# Minibinder variants against a bacterial putative HD phosphohydrolase

The target is a putative HD phosphohydrolase from bacteria.

Target sequence: MNPTTLDEVLRTYREHGHLHYGEDVTELEHALQCAVIAEEAGEPPEVVAAALLHDYGHLCHRMGERIADEGVDARHEDIGYEKLKGLFVEEIADACRLHVAAKRYLCWKEAAYGDGLSEASQRSLRLQGGPMSEVEAEEFERERHFDLAVRVRRYDDMGKVAGMVTPGLDAFVPLLKTFISSGA

Starting binder sequence: SADAFKAGIIEAAKRRGFTPKAIKKLKRKLKLFVNFAKSVGNPSPKAQEALARIASLHVEEVRRQQ

Computed backbone of the complex, before any changes:
Amino acid sequence: MNPTTLDEVLRTYREHGHLHYGEDVTELEHALQCAVIAEEAGEPPEVVAAALLHDYGHLCHRMGERIADEGVDARHEDIGYEKLKGLFVEEIADACRLHVAAKRYLCWKEAAYGDGLSEASQRSLRLQGGPMSEVEAEEFERERHFDLAVRVRRYDDMGKVAGMVTPGLDAFVPLLKTFISSGA
Amino acid sequence: SADAFKAGIIEAAKRRGFTPKAIKKLKRKLKLFVNFAKSVGNPSPKAQEALARIASLHVEEVRRQQ
């Protein structure tokens, strides 16, 4: 497998970012909205970049945008992690890997959290195993990037606004470059 | 408070004639902002302003879709 490059990431958003995964917004719109909302809320740059990239795996699988309606968990967080871990610093890739677990965790931790999820997120939650058990939650709290994952998940939940105007993807390229890992 | 902020938005939407279905959808969307605000405690004034702007975007989205 060839190493993932930033140009490949950008091309992938441009070519596949039009897909919907049960939401009223495209994947590209969702990514940009999550990043913009985090940035406007005053979050540190790593949260903004992680919010932008967290769903990258949905752009990489070939299972179709209706896969959750067909009862299959695409595991996009693992796909995104594997694609991004060689390009970006670990916390960015870990935010992708952990953002589904963060949803399951918040369903366990906060009694009313699940009721606020979009229909698409509730459907995917059921396929992903539902709310965490206490044992799972305690293990998740020990993740190195637990706090980042939970913060990213909250922006994931908020970045679903049909018609919201955002800057384009290119506006975030300088930010993304700051999180590219030292390669050679 | 975050609960008072949400209640005010919902009451304003009812006065503007949003349908009951639209009100239900708006309540769900705003719950995420309330949960977030409660989880961080006392957000900065700048963060509060950003959340208010984003909540207004959700109100407009629901208005357009009804």
């Amino acid at each position: 497998m060839n190493p993932t490059t930033l140009d490949e990431v950008l091309r992938t958003y441009r070519e596949h970012g039009h897909l919907h995964y049960g939401e009223d917004v495209t994947e590209l719109e969702h990514a940009l909205q999550c990043a913009v909302i985090a940035e406007e809320a005053g979050e540190p740059p790593e949260v903004v970049a992680a919010a932008l990239l967290h769903d990258y795996g949905h752009l990489c699988h070939r299972m179709g945008e209706r896969i959750a309606d067909e009862g299959v968990d695409a595991r996009h967080e693992d796909i995104g992690y594997e694609k991004l871990k060689g390009l970006f610093v670990e916390e960015i890739a870990d935010a992708c890997r952990l953002h589904v677990a963060a949803k399951r965790y918040l369903c366990w931790k906060e009694a009313a959290y699940g009721d606020g999820l979009s229909e698409a997120s509730q459907r995917s939650l059921r396929l992903q195993g539902g709310p965490m058990s206490e044992v799972e939650a305690e293990e998740f709290e020990r993740e190195r990037h637990f706090d980042l994952a939970v913060r990213v998940r909250r922006y994931d939940d908020m970045g679903k606004v049909a018609g919201m105007v955002t800057p384009g993807l290119d506006a975030f390229v300088p930010l993304l470059k700051t999180f590219i890992s030292s390669g050679a | 408070s975050a609960d008072a902020f949400k209640a005010g938005i919902i009451e304003a939407a009812k006065r503007r004639g949003f349908t009951p279905k639209a009100i239900k959808k708006l309540k769900r969307k705003l719950k995420l902002f309330v949960n977030f605000a409660k989880s961080v405690g006392n957000p900065s004034p700048k963060a509060q302003e950003a959340l208010a702007r984003i909540a207004s975007l959700h109100v407009e989205e629901v208005r357009r879709q009804q």

All structures and outcomes described here are computed predictions that have not been verified by measurement.

## 1. F33L

F33L, in helix 2 of the binder, is predicted to strengthen binding relative to the starting design. The original phenylalanine rests against target M158, and leucine keeps that hydrophobic contact with a smaller, aliphatic side chain. Elsewhere, binder S39 meets target R154 and binder L57 reaches target V161. Binder A50 eases away from target E40, and binder E61 and R64 lose their hydrogen bonds to the backbone of target A162.

Leucine may let the helices settle more comfortably around the methionine, although the mixed gains and losses do not establish a cause. This mutant becomes the current lead.

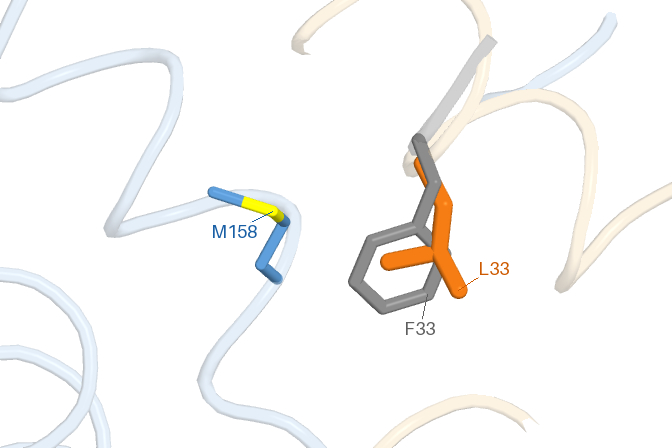
F33L beside target M158, with the old side chain in gray, the new one in orange and the target in blue. In every panel, a dashed line is a polar contact in that particular model; some don't hold up in repeat predictions, and the text doesn't count them.

## 2. R53P

The R53P mutant scores far below the current lead. Binder R53, in helix 3, forms a salt bridge with target E40, whereas proline makes no lasting contact with the target. New contacts from binder K31 to target A112 and from binder K46 to target A41 do not compensate.

Proline lacks the amide hydrogen needed for helical hydrogen bonding and restricts the backbone. Distortion of helix 3 is therefore a likely cause, and the loss cannot be assigned simply to the missing salt bridge.

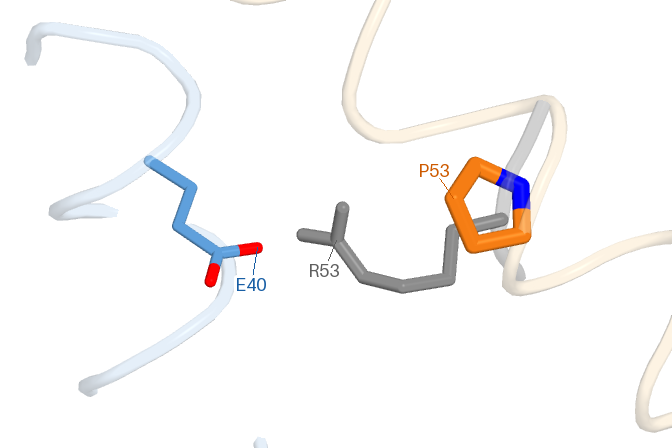
R53P on the binder, shown with target E40.

## 3. A50K

A50K is predicted to impair binding severely. In the current lead, this helix 3 alanine only grazes target E40. Lysine forms a salt bridge with that glutamate and binder K31 gains a contact with target A112, but binder A47 loses its contact with target A41.

An added charge pair does not guarantee a gain, because both partners must give up some of their interaction with water. The charged tip of lysine may be poorly accommodated where helix 3 lies against the target. The substitution is not kept.

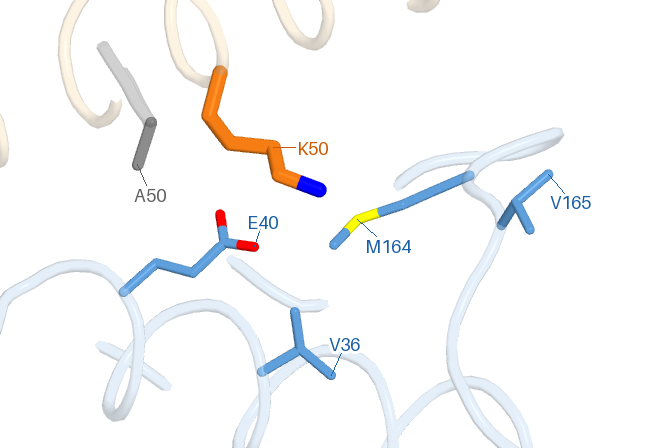
A50K with target V36, E40, M164 and V165.

## 4. H58I

With H58I, the design ranks lower than the current lead. Binder H58, in helix 3, lies against V161 in a target loop, and isoleucine keeps only a marginal contact there. Binder K31 shifts from target G116 to A112, while binder L32 and A50 pick up target Y113 and E40, respectively.

Isoleucine is more hydrophobic than histidine, but its branched shape appears to reach the valine less well than the flat ring does. H58 stays.

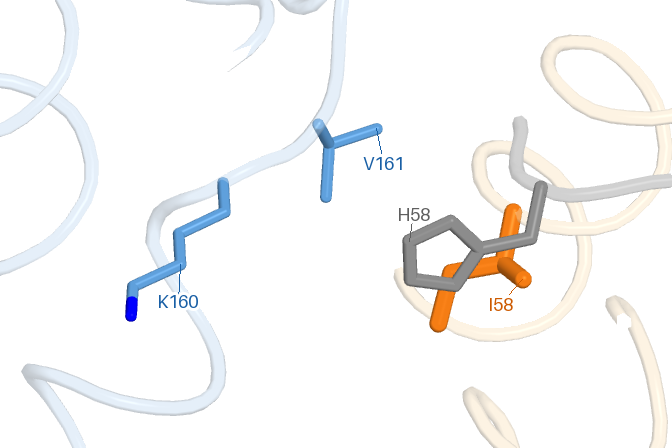
H58I next to target K160 and V161.

## 5. N35T

N35T leaves predicted binding essentially unchanged. Binder N35 sits on helix 2 at the margin of the interface, brushing target A112, Y113 and R154. Threonine is similarly loose in its approach to target E110, Y113 and R154. Exchanging one small polar side chain for another probably matters little when neither is firmly engaged, and the current lead retains asparagine.

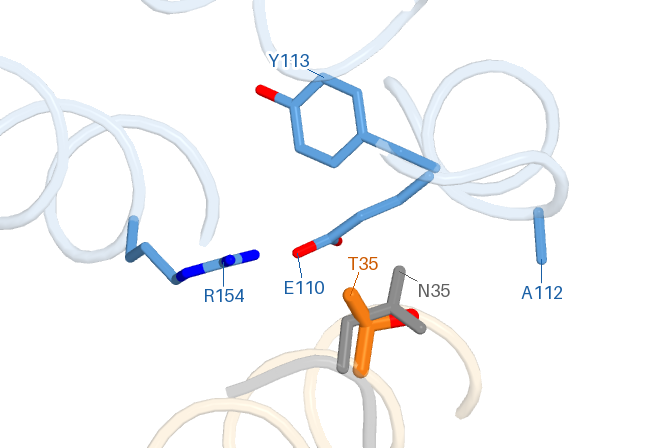
N35T with target E110, A112, Y113 and R154.

## 6. S56D/L57F

The double substitution S56D/L57F, in helix 3, is predicted to weaken binding greatly. Binder position 56 has no persistent target contact as either serine or aspartate. Binder L57 lies against target V161 and M164, and phenylalanine keeps both while adding target G163. On helix 2, binder R28 loses its contact with target G116.

The larger ring could displace the binder from the target loop, or aspartate, a poor helix former, could destabilize helix 3. The two effects cannot be separated, and neither substitution is carried forward.

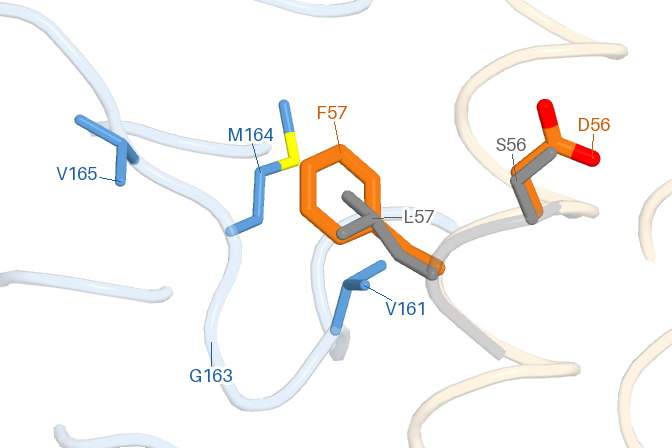
S56D/L57F with target V161, G163, M164 and V165.

## 7. K31Q

K31Q scores far above the current lead. The helix 2 lysine contacts target D115 and G116, and glutamine retains only G116. In binder helix 3, A50 regains target E40, L57 extends to target G163, and E61 is no longer close to the like charge of target D24. The contact between binder S39 and target R154 is lost.

The local contacts do not explain so large a gain, particularly as lysine would seem well suited to a neighboring aspartate. The neutral, helix-compatible glutamine may allow a small repositioning that improves packing and relieves repulsion elsewhere. The current lead now carries K31Q/F33L.

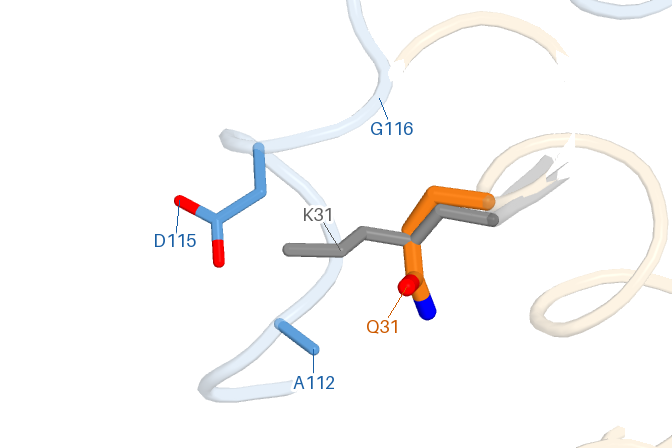
K31Q near target A112, D115 and G116.

## 8. R28G

R28G is predicted to weaken binding. Binder R28, in helix 2, leans on target G116, while glycine makes only glancing contact with target D115 and G116. The salt bridge between binder K29 and target D24 also disappears, as do the contacts of binder Q31 with target G116 and binder L57 with target G163.

In exchange, binder Q31 and L32 reach target A112 and Y113, respectively, and binder N35 hydrogen-bonds to target E110. These gains apparently fail to offset the removal of a long side chain and the flexibility that glycine brings to a helix. R28 is retained.

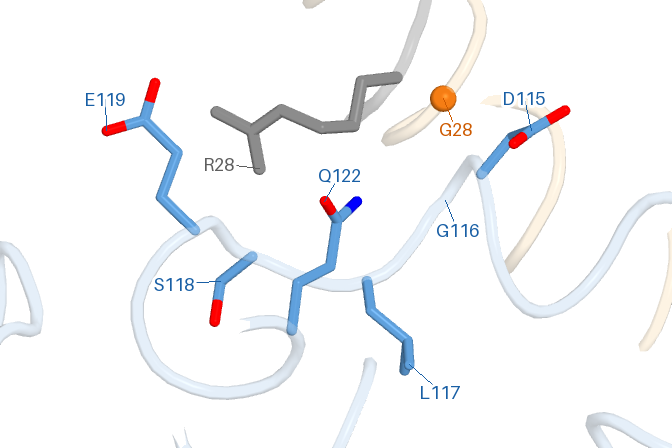
R28G alongside target D115, G116, L117, S118, E119 and Q122.

## 9. Q31L/L32F

The Q31L/L32F mutant ranks about level with the current lead. At binder position 31, leucine contacts target D115 in place of G116. At position 32, phenylalanine preserves the contacts with target G116 and D157 and adds Y113 and L117. Further along helix 2, binder F36 gains target A41 and binder S39 gains target R154, while binder A47 in helix 3 loses target A41.

The wider contact surface brings no net predicted benefit. Both substitutions may be neutral, or their effects may cancel, and neither is adopted.

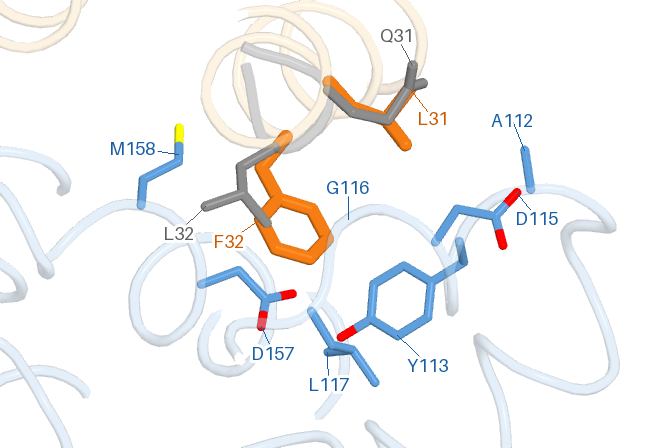
Q31L/L32F with target A112, Y113, D115, G116, L117, D157 and M158.

## 10. Q31V

A large predicted weakening of binding follows from Q31V. Valine touches target G116 just as glutamine does, and the only other change is an added contact between binder S39 and target R154, so the contacts do not account for the result.

Valine branches at its beta carbon and is less favorable in a helix than glutamine or leucine. It may strain helix 2 where it passes close to the target backbone. Q31 remains in place.

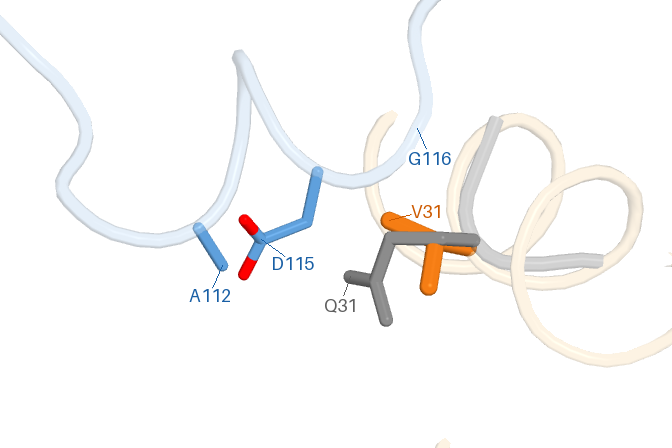
Q31V near target A112, D115 and G116.

## 11. N35E/L57A

N35E/L57A scores below the current lead. Binder N35, which now rests against target Y113, becomes a glutamate that contacts target A112 and lies near the like charge of target E110. Shortening binder L57 to alanine gives up its packing against target V161, G163 and M164, leaving only a faint touch on V161.

Binder K29 loses its salt bridge with target D24, and binder E61 again approaches that aspartate. Binder K46 and A47 lose target E40 and A41, although binder L32 and A50 gain target Y113 and A41. Charge repulsion and lost hydrophobic packing are both plausible causes, but their shares are unknown. The pair is discarded.

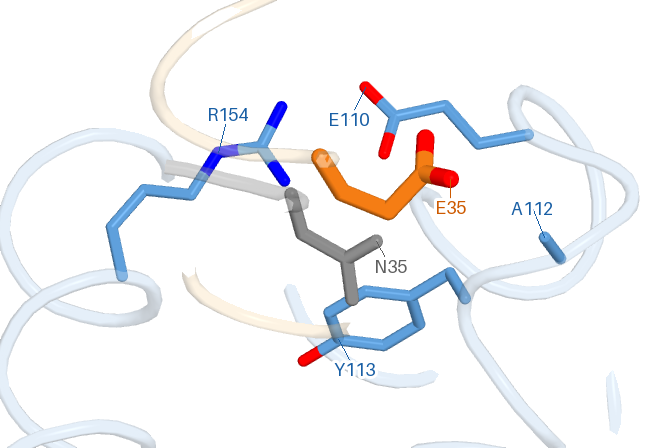
The N35E substitution with target E110, A112, Y113 and R154.

## 12. F36G

F36G ranks far lower than the current lead. The ring of binder F36 projects from helix 2 against R154, Y155 and M158 on a target helix. Glycine scarcely reaches R154 and M158 and loses Y155 entirely. Binder Q31 and A47 also part from target G116 and A41, binder E61 moves near target D24, and binder S39 gains target R154.

Removing the ring probably leaves a hydrophobic patch uncovered, and glycine may loosen the helix as well. The current lead keeps F36.

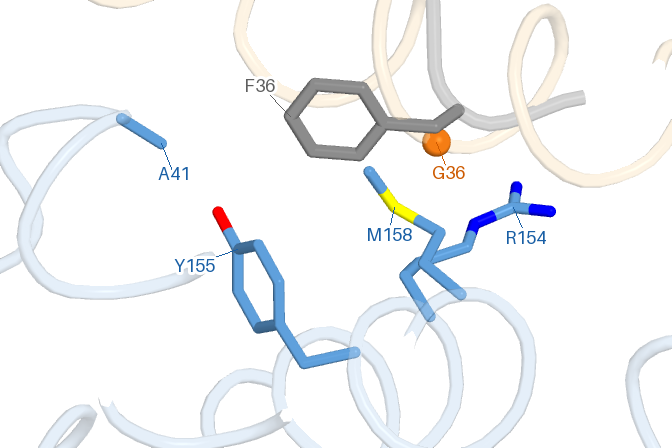
F36G with target A41, R154, Y155 and M158.

## 13. A50M/E60K

Together, the helix 3 substitutions A50M/E60K are predicted to improve binding. Binder A50 contacts only target E40, whereas methionine also reaches the hydrophobic target residue I37. Binder position 60 makes no stable target contact before or after. Binder R28 gains a salt bridge with target E119, and binder A47 loses target A41.

Methionine offers a reach similar to that of the lysine in A50K without the charge, which may suit this site. E60K makes the binder more positive and could favor its approach to an acidic surface. Neither is tested alone, so the gain belongs to the pair, and both enter the current lead.

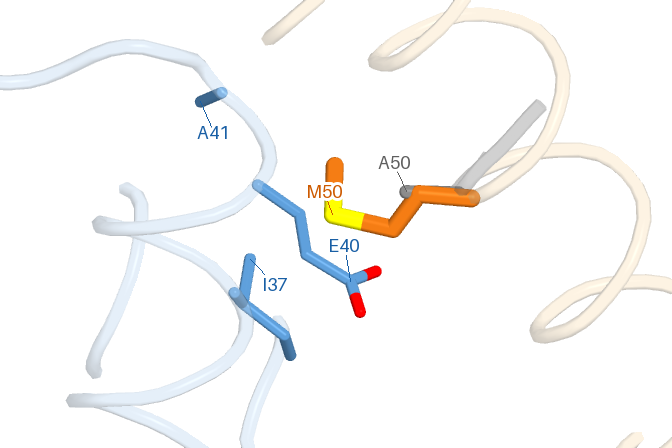
The A50M substitution with target I37, E40 and A41.

## 14. L32M

L32M makes no appreciable difference to predicted binding. Binder L32 sits against target G116 and D157, and methionine keeps these contacts while extending to target Y113 and L117. Phenylalanine reaches the same residues in Q31L/L32F, also without a net gain. Leucine seems to supply most of the useful packing at this helix 2 position, and it is retained.

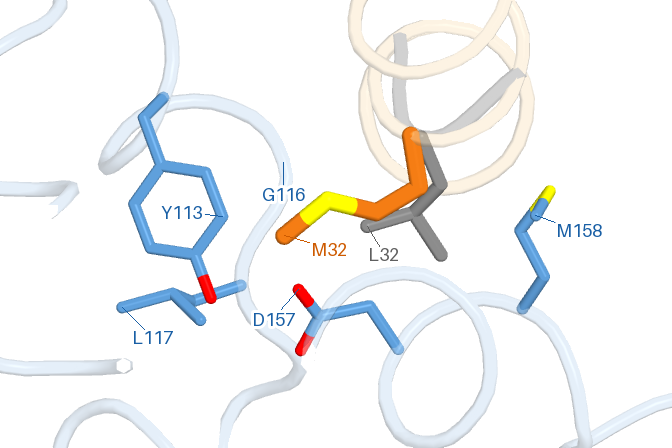
L32M with target Y113, G116, L117, D157 and M158.

## 15. R53M

The R53M mutant scores on a par with the current lead. Methionine gives up the salt bridge to target E40 and lies against target M164 instead. Either the new nonpolar contact compensates or the salt bridge contributes little. This tolerance supports the inference that the penalty for R53P arises largely from the effect of proline on the helix. The current lead is unchanged.

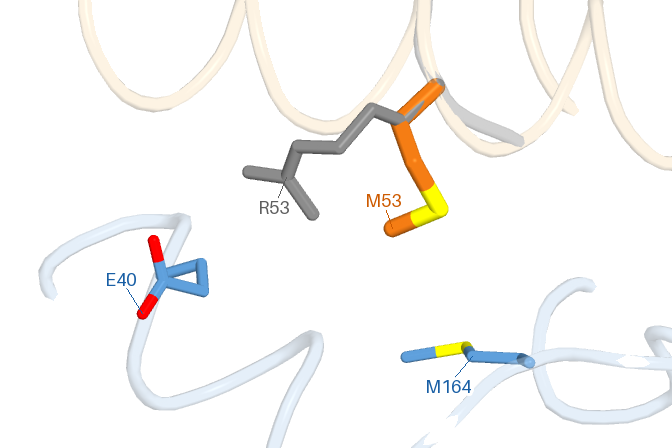
R53M with target E40 and M164.

## Final design and predicted target preferences

The best design overall is K31Q/F33L/A50M/E60K. It ranks far higher than the starting design, and its interface is predicted with confidence.

Final binder sequence: SADAFKAGIIEAAKRRGFTPKAIKKLKRKLQLLVNFAKSVGNPSPKAQEMLARIASLHVKEVRRQQ

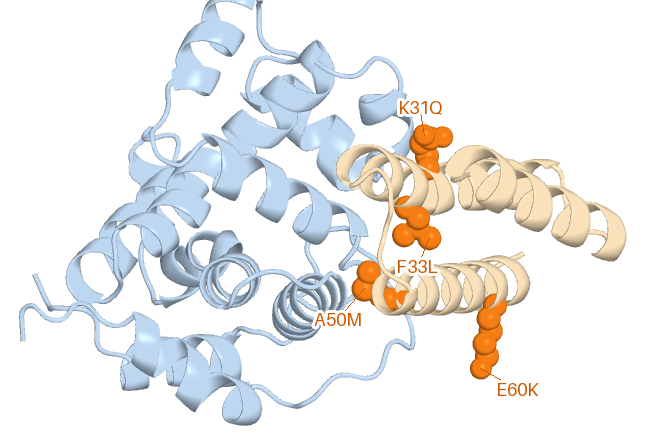
The final complex, with the target in pale blue, the binder in pale orange and the side chains of K31Q/F33L/A50M/E60K as orange spheres.

The predictions favor a hydrophobic face spread across two binder helices. On helix 2, the large ring of F36 covers target A41, Y155 and M158, and leucine is preferred to phenylalanine at position 33, beside target M158. Binder L32 is sufficient against target G116 and D157. On helix 3, I54 meets target I37 and V161, L57 lies along the target loop from V161 to M164, and H58 suits target V161 better than isoleucine does. Methionine at binder position 50 reaches target I37 and is favored, at least in combination with K60.

Around this face, the preferred side chains are long and polar. Binder R28 and K29 pair with target E119 and D24, and neutral glutamine at position 31, beside target G116, is strongly favored over lysine or valine. Binder position 35 tolerates threonine, and positions 32 and 53 tolerate methionine.

The predictions disfavor proline at binder position 53, glycine at 28 or 36, and lysine at 50. They also disfavor S56D/L57F and N35E/L57A, which makes leucine the safest choice at 57, although its role is not isolated. Added contacts or salt bridges do not by themselves improve predicted binding, and the favored side chains appear to be those that fit the target surface while preserving the binder's helices.